User: The target is an acyl-CoA thioester hydrolase from Paenochrobactrum.

Target sequence: MLPEWVDYNGHMADYAYGLVFSEAGNAYLEHHHLGATYLKAEKATFYTLESRIGYFKECHQGDIIHVSVQLIGLDKKRVHFLLEIKNKHNELLALSEQWLMHVSQAAGAPKAMSMSQAVFNYLTHELERHKNLPKPRWLNRRMALKSK

Starting minibinder sequence: GEVELLAEFEVTIEVDGEEYTFRVRLYVSRDEEGVYIYDVRIRFPANAPPSNRRLHRRAFKAIMRRVRRAIRNYPGPFPFRFPNFGARLRDD

Predicted starting complex, target first:
């Protein structure tokens, strides 16, 4: 059983694709208890290092869109998301890749930090669950995370 | 298809007295049907917290303004297709 994809409600301008993808990545983390409660309890969170946004097909005013998030890469400090926006006909409108860094805020200033073994093991299971999901043909593997 | 770098630029946004600089690269390629596909790669500033929606909204607005300008000035044959985004999302 795959995790539920995130739906985004509202109207979107051309710059909003990046906002939708950013919010979807945050929603994925919240769903897996790596969002606000995690920050409060562990003084740690995920910062975006880099994103890629690809645009493929027009989306007209009033169209219904669906947003999905997959975990496609992981190491001790970083996660790699694949995000997709599709219309009601399941056509790919846009995609994003996001590379995020696990960051401690315990000392005030953010610093890169390895995930705990428990979190890393949890995300490793999520990665395994997703490895057989369909991937867009144009996914840029050169930006994939290296194993430690 | 071939991937071409069309533009490379920085966008600096000031929020609450702090500056945040995003480095952006715009690439173009063609799909199998010959339609041009735009690929925007954004390197985030190291101290930009992920929850800062005001920063992200302002950054993406400025980035896309620059992207649209770069595409209009591109000398090749260019059917431009950025979505006019007023799409209504499902209420769920």
């Amino acid at each position: 059983m795959l995790p539920e994809w995130v739906d985004y409600n509202g109207h979107m301008a051309d710059y909003a694709y990046g906002l939708v993808f950013s919010e979807a990545g945050n929603a994925y983390l919240e769903h897996h208890h790596l969002g606000a409660t995690y920050l409060k309890a562990e003084k740690a969170t995920f910062y975006t290092l880099e994103s890629r946004i690809g645009y493929f097909k027009e989306c007209h005013q009033g169209d219904i869109i669906h947003v999905s998030v997959q975990l496609i890469g992981l190491d001790k400090k970083r996660v790699h998301f694949l995000l997709e926006i599709k219309n009601k006909h399941n056509e790919l409108l846009a995609l994003s890749e996001q590379w995020l860094m696990h960051v401690s805020q315990a000392a005030g200033a953010p610093k890169a930090m390895s995930m705990s073994q428990a979190v890393f093991n949890y995300l490793t299971h999520e990665l395994e669950r997703h490895k057989n999901l369909p991937k867009p043909r144009w996914l840029n593997r050169r930006m994939a995370l290296k194993s430690k | 298809g071939e991937v071409e770098l069309l533009a490379e630029f920085e966008v600096t946004i000031e929020v609450d007295g702090e500056e945040y600089t995003f480095r952006v690269r715009l690439y173009v390629s063609r799909d199998e049907e010959g339609v041009y596909i735009y690929d925007v790669r954004i390197r985030f500033p190291a101290n930009a917290p992920p929850s800062n929606r005001r920063l992200h909204r302002r950054a993406f607005k400025a980035i896309m303004r620059r992207v649209r300008r770069a595409i209009r000035n591109y000398p090749g044959p260019f059917p431009f297709r950025f979505p006019n985004f007023g799409a209504r999302l499902r209420d769920d």

All structures and effects here come from computation, not from experiment.

The first variant is M64G. What does it do?

Advisor: Met64, in the binder's helix, rests against the target's Asp14, Tyr15 and Tyr55. The mutation is predicted to impair binding. Glycine only grazes Asp14, and the pose shifts. Lost hydrophobic packing is a likely cause, and glycine may also loosen the helix.

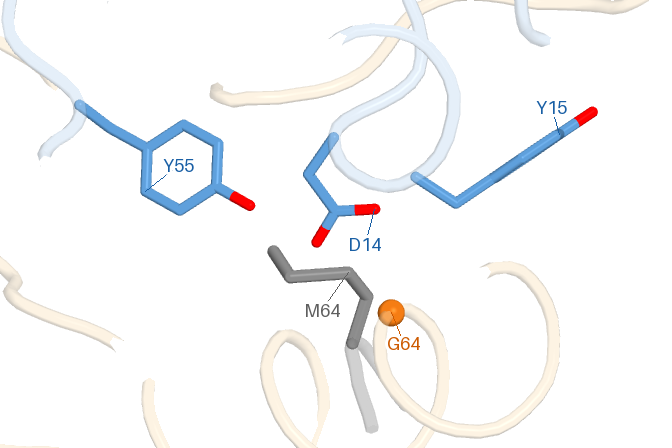
M64G near the target's Asp14, Tyr15 and Tyr55, with the old side chain gray, the new one orange and target residues blue. The close-ups each come from a single predicted structure, whose polar contacts are dashed; a bond that most other predictions lack is treated as absent in the text.

User: What about R90Y?

Advisor: Arg90, in the binder's tail, lies against the target's Ile64 and His66. The change is predicted to be neutral. Tyrosine meets the target's Tyr8 instead, perhaps trading one peripheral contact for another. The starting design remains the template, on which the next variant is built.

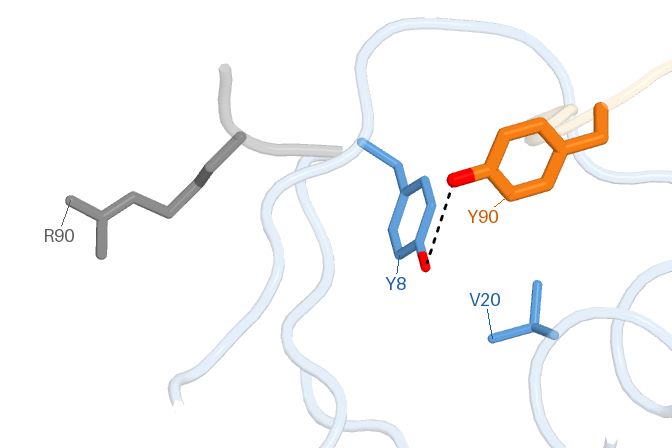
R90Y with the target's Tyr8 and Val20, the old binder overlaid on the new pose.

User: And I42G?

Advisor: Ile42 sits in the binder's third strand and pairs through its backbone with the target's Ser51. This variant ranks far worse. The hydrogen bond survives, so the listed contacts do not explain the drop. Isoleucine favors strands and may hold this one in shape, whereas glycine is flexible and leaves a gap.

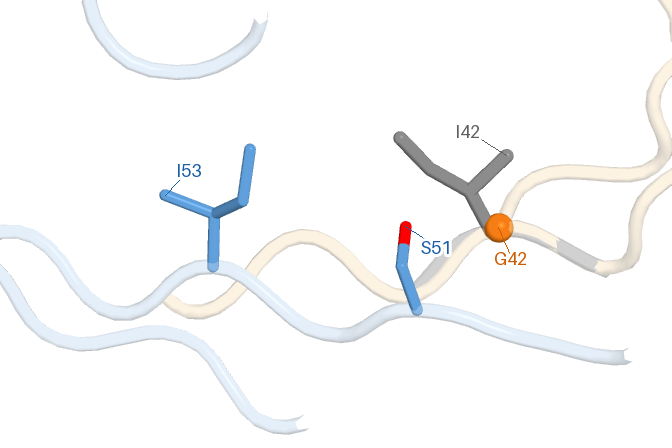
I42G beside the target's Ser51 and Ile53.

User: How does D39E fare?

Advisor: Asp39, on the same strand, leans on the target's Arg52 and forms a salt bridge with it. The mutation is predicted to improve binding, and this variant becomes the template. Glutamate keeps the bridge while the pose shifts, bringing the binder's Asn84 to the target's Glu58 and the binder's Phe85 to the target's Tyr55. The longer acid may let the chains settle more comfortably without giving up the charge pair.

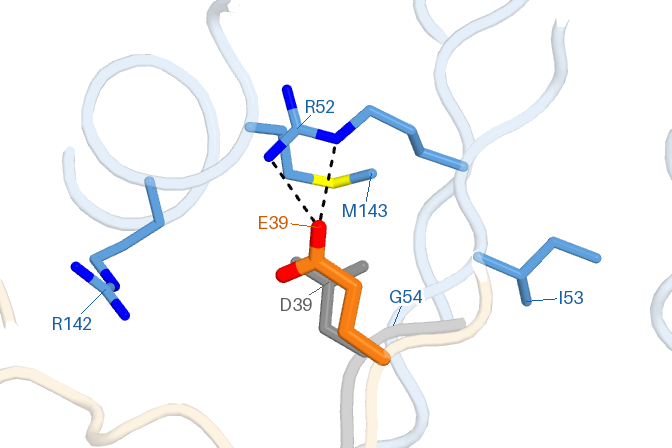
D39E with the target's Arg52, Ile53, Gly54, Arg142 and Met143.

User: What happens with I37K?

Advisor: In the template, Ile37 of the third strand nestles against the target's Phe56 and Trp138. Lysine comes out behind in the prediction. It keeps Phe56 but loses Trp138, and the pose moves. This aromatic patch probably suits a branched hydrophobic residue better than a flexible, charged one.

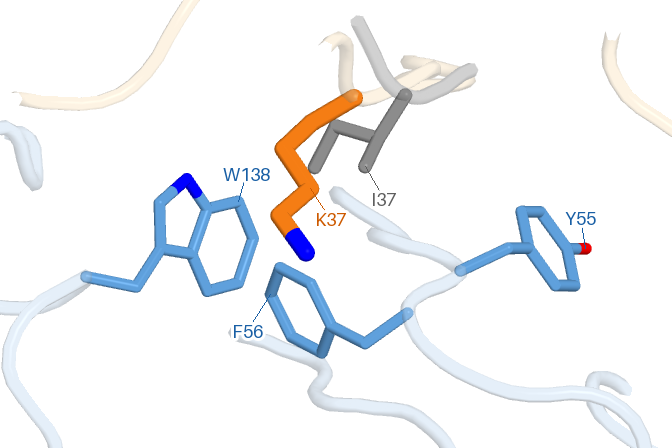
I37K near the target's Tyr55, Phe56 and Trp138.

User: And R53E?

Advisor: Arg53, in the binder's helix, makes a salt bridge with the target's Glu23. The reversal is predicted to be strongly deleterious. Two acids now sit close together, and the binder shifts. Replacing attraction with repulsion is the likely reason.

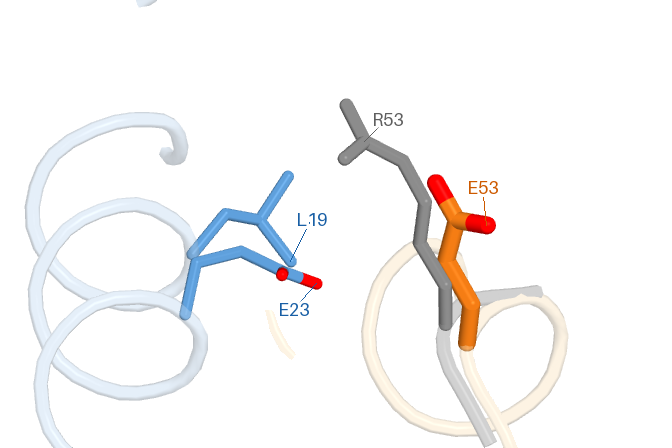
R53E with the target's Leu19 and Glu23.

User: What does R41E do?

Advisor: Arg41, on the third strand, lies along the target's Arg52 despite their like charges. The variant ranks worse. Glutamate still touches Arg52 but is now close to the target's Glu50. With both charges on this target strand, the swap seems only to exchange one repulsion for another, apparently costlier one.

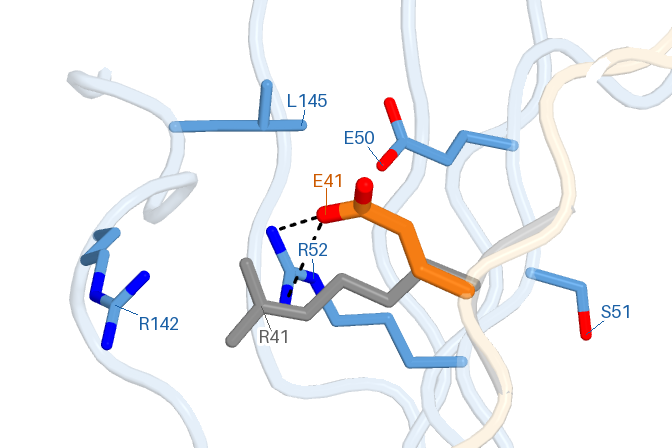
R41E with the target's Glu50, Ser51, Arg52, Arg142 and Leu145.

User: How about L89E?

Advisor: Leu89, in the tail, contacts the target's Met12 and Ala13 in the template. The prediction shows essentially no change. Glutamate lies against the target's Tyr15 instead. Tolerating a charge in place of leucine suggests that this is no essential hydrophobic anchor.

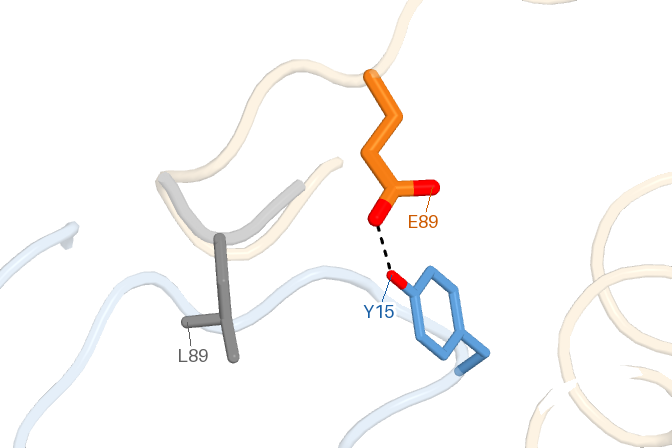
L89E by the target's Tyr15, the old binder overlaid on the new pose.

User: What about F60L?

Advisor: Phe60, in the binder's helix, covers Tyr15, Gly18 and Leu19 of a target helix. Leucine is predicted to impair binding. It retains Gly18 and Leu19 but no longer reaches Tyr15, and the pose shifts. Gly18 has no side chain, leaving a flat surface that a broad ring probably fills better.

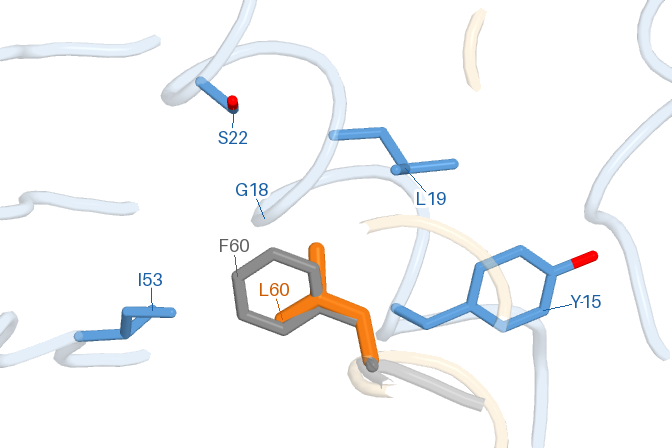
F60L with the target's Tyr15, Gly18, Leu19, Ser22 and Ile53.

User: And R88M?

Advisor: Arg88, in the tail, has no stable contact with the target in the template. The variant comes out behind in the prediction. Methionine finds no lasting partner either, so local contacts offer no explanation. The pose changes and the binder's Asn84 and Phe85 leave the target's Glu58 and Tyr55, so the effect may be indirect.

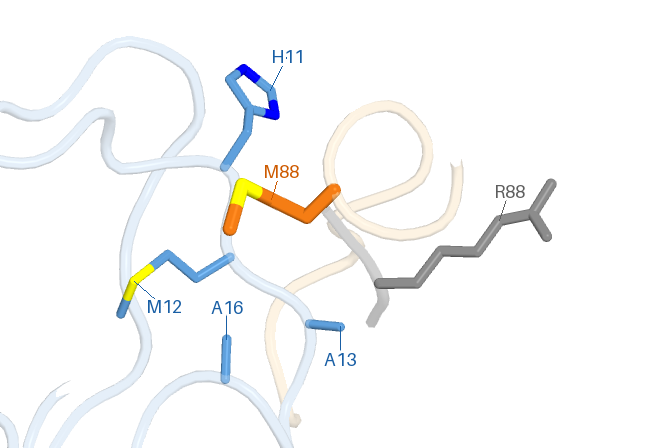
R88M with the target's His11, Met12, Ala13 and Ala16, the old binder overlaid on the new pose.

User: What happens with N84A?

Advisor: Asn84, in the loop after the binder's helix, rests on the target's Glu58 and hydrogen-bonds to it through both backbone and side chain. The mutation is predicted to be deleterious. Alanine scarcely reaches Glu58, and the binder shifts. Losing the amide, a good donor to a carboxylate, may be the cause.

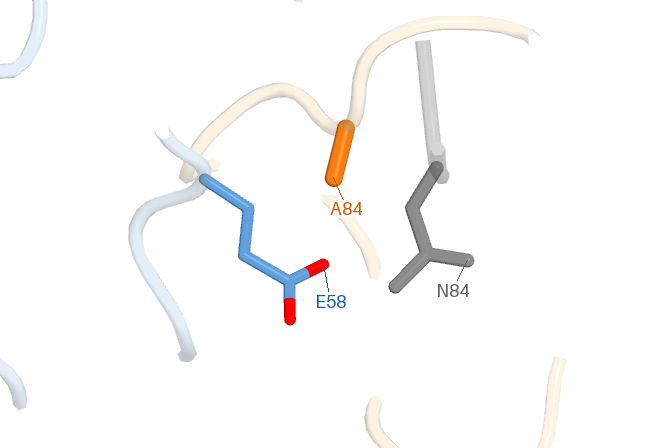
N84A beside the target's Glu58.

User: How does A48Y fare?

Advisor: Ala48, in the loop between the binder's third strand and helix, only brushes the target's Tyr47. This variant ranks better and becomes the template, now carrying D39E and A48Y. Tyrosine also makes little contact with Tyr47, so direct packing does not explain the gain; it may act through the loop's shape or the shifted pose. The binder's Asn84 loses its hold on the target's Glu58, so that contact appears dispensable here.

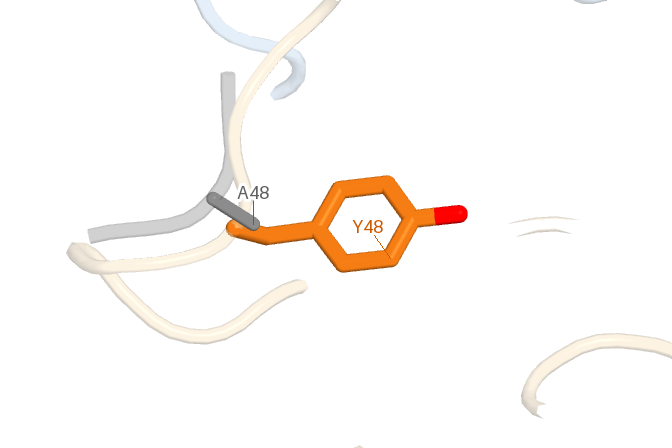
A48Y, with no target residue close enough to be drawn.

User: What about F60Y?

Advisor: The binder's Phe60 still sits on the target's Tyr15, Gly18 and Leu19. Tyrosine is predicted to be neutral, so the template keeps phenylalanine. The same contacts persist despite a shift in pose. The ring seems to be what matters, with the hydroxyl tolerated but adding little.

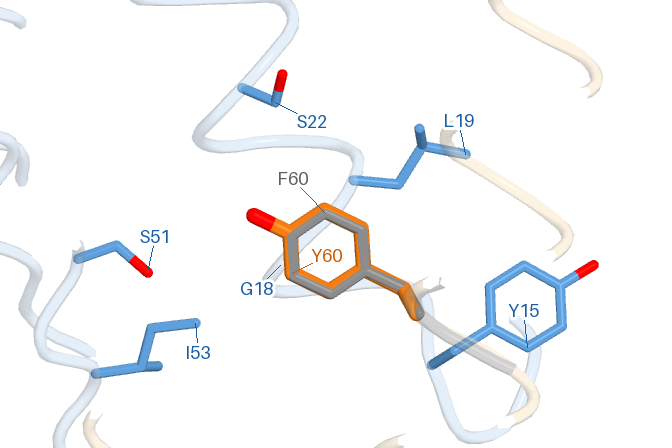
F60Y with the target's Tyr15, Gly18, Leu19, Ser22, Ser51 and Ile53.

User: And A87S?

Advisor: Ala87, in the tail, makes no consistent target contact. The variant ranks about the same. Serine makes none either, though the pose changes and the binder's Phe85 meets the target's His11, Met12 and Ala13. The tail seems able to rearrange with little consequence.

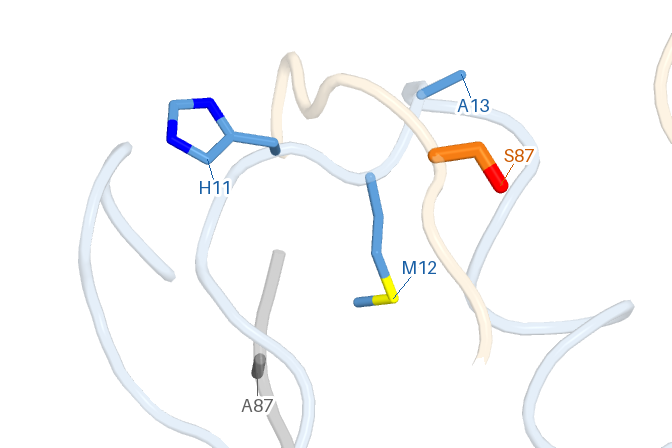
A87S with the target's His11, Met12 and Ala13, the old binder overlaid on the new pose.

User: What does F60S do?

Advisor: It replaces the binder ring that spans the target's Tyr15, Gly18 and Leu19. The variant comes out far behind in the prediction. Serine barely reaches Gly18, and the pose shifts. The series suggests a need for nonpolar surface: either ring covers the patch, leucine covers part, and serine almost none.

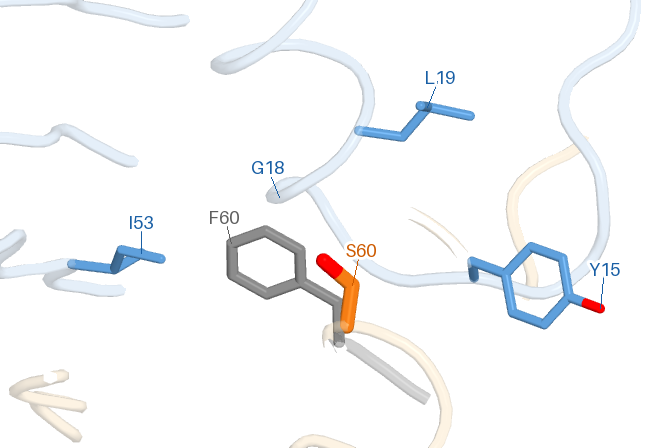
F60S with the target's Tyr15, Gly18, Leu19 and Ile53.

User: How about Y48W?

Advisor: The template's Tyr48 just skims the target's Tyr47 from its loop. Predicted binding is about unchanged, and tyrosine stays. Tryptophan lightly touches the target's Tyr47 and Thr48 in a shifted pose. Either aromatic seems acceptable, though neither gains a real foothold on the target.

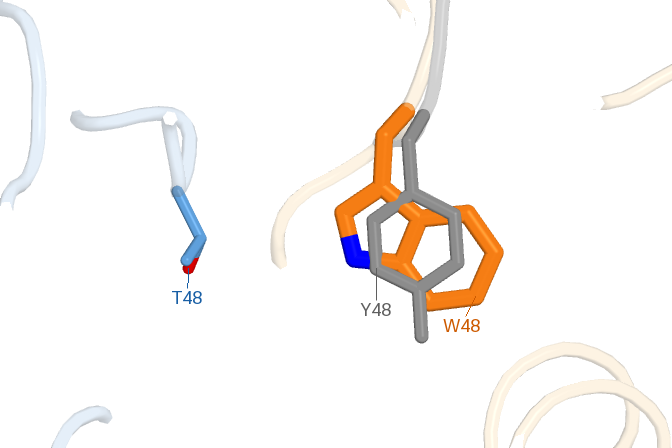
Y48W near the target's Thr48.

User: And H56W?

Advisor: His56, in the binder's helix, lightly touches the target's Leu19 and Ser22 in the template. Tryptophan is predicted to impair binding severely. It hydrogen-bonds to the backbone of the target's Gly18, but the pose shifts: the binder's Val40, Pro50 and Phe60 lose their contacts with the target's Tyr55, Asn26 and Leu19, respectively. The indole is probably too bulky for the space between the helices.

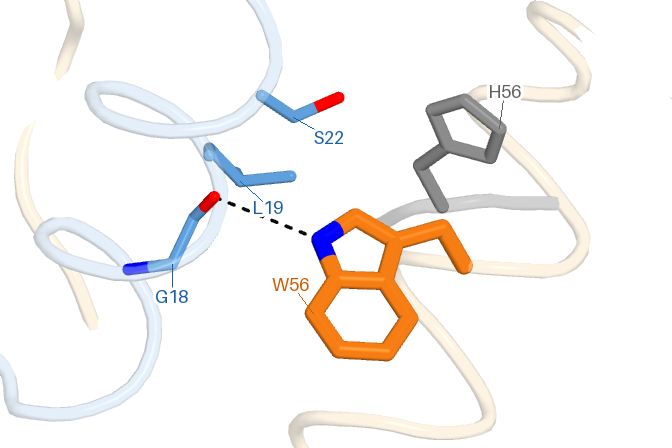
H56W with the target's Gly18, Leu19 and Ser22.

User: Which design is best overall?

Advisor: The template carrying D39E and A48Y. It ranks better than the starting design, and its interface is predicted with confidence.

Final sequence: GEVELLAEFEVTIEVDGEEYTFRVRLYVSRDEEGVYIYEVRIRFPANYPPSNRRLHRRAFKAIMRRVRRAIRNYPGPFPFRFPNFGARLRDD

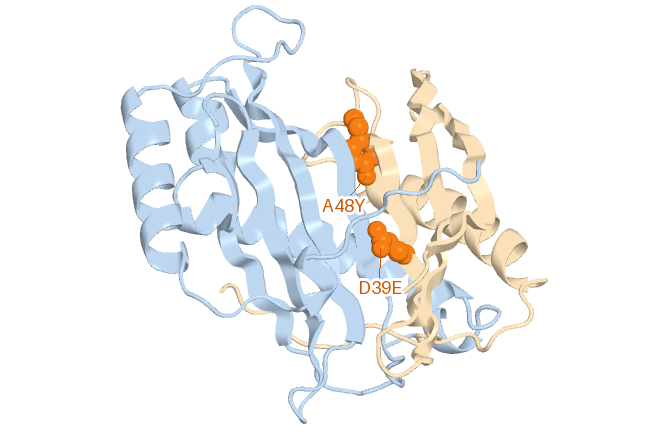
The final complex, with the target pale blue, the binder pale orange and the side chains that differ from the start as orange spheres.

User: What does this target want from a binder?

Advisor: The predictions favor a strand paired with the target's exposed strand edge, plus a helix laid against the neighboring target helix. The binder's Tyr38, Val40, Ile42 and Phe44 make backbone hydrogen bonds to the target's Tyr55, Ile53, Ser51 and Leu49. Along that binder strand, the favored choices are isoleucine at 37 against the target's Phe56, isoleucine at 42, glutamate at 39 for the target's Arg52, and arginine at 41, which pairs with the target's Glu50 in the final model.

On the binder's helix, the predictions favor a positive charge at 53 facing the target's Glu23, phenylalanine or tyrosine at 60 over its Tyr15, Gly18 and Leu19, and methionine at 64 against its Asp14 and Tyr15. An aromatic at binder position 48 is also favored, for unclear reasons. The tail has no steady contacts in the final model and tolerates several changes, although R88M and the nearby N84A rank worse.

The changes predicted to cost most are glycine at binder position 42, an acid at 53, a small polar residue at 60 and a bulky ring at 56. Lysine at 37, glutamate at 41, leucine at 60 and glycine at 64 are also disfavored.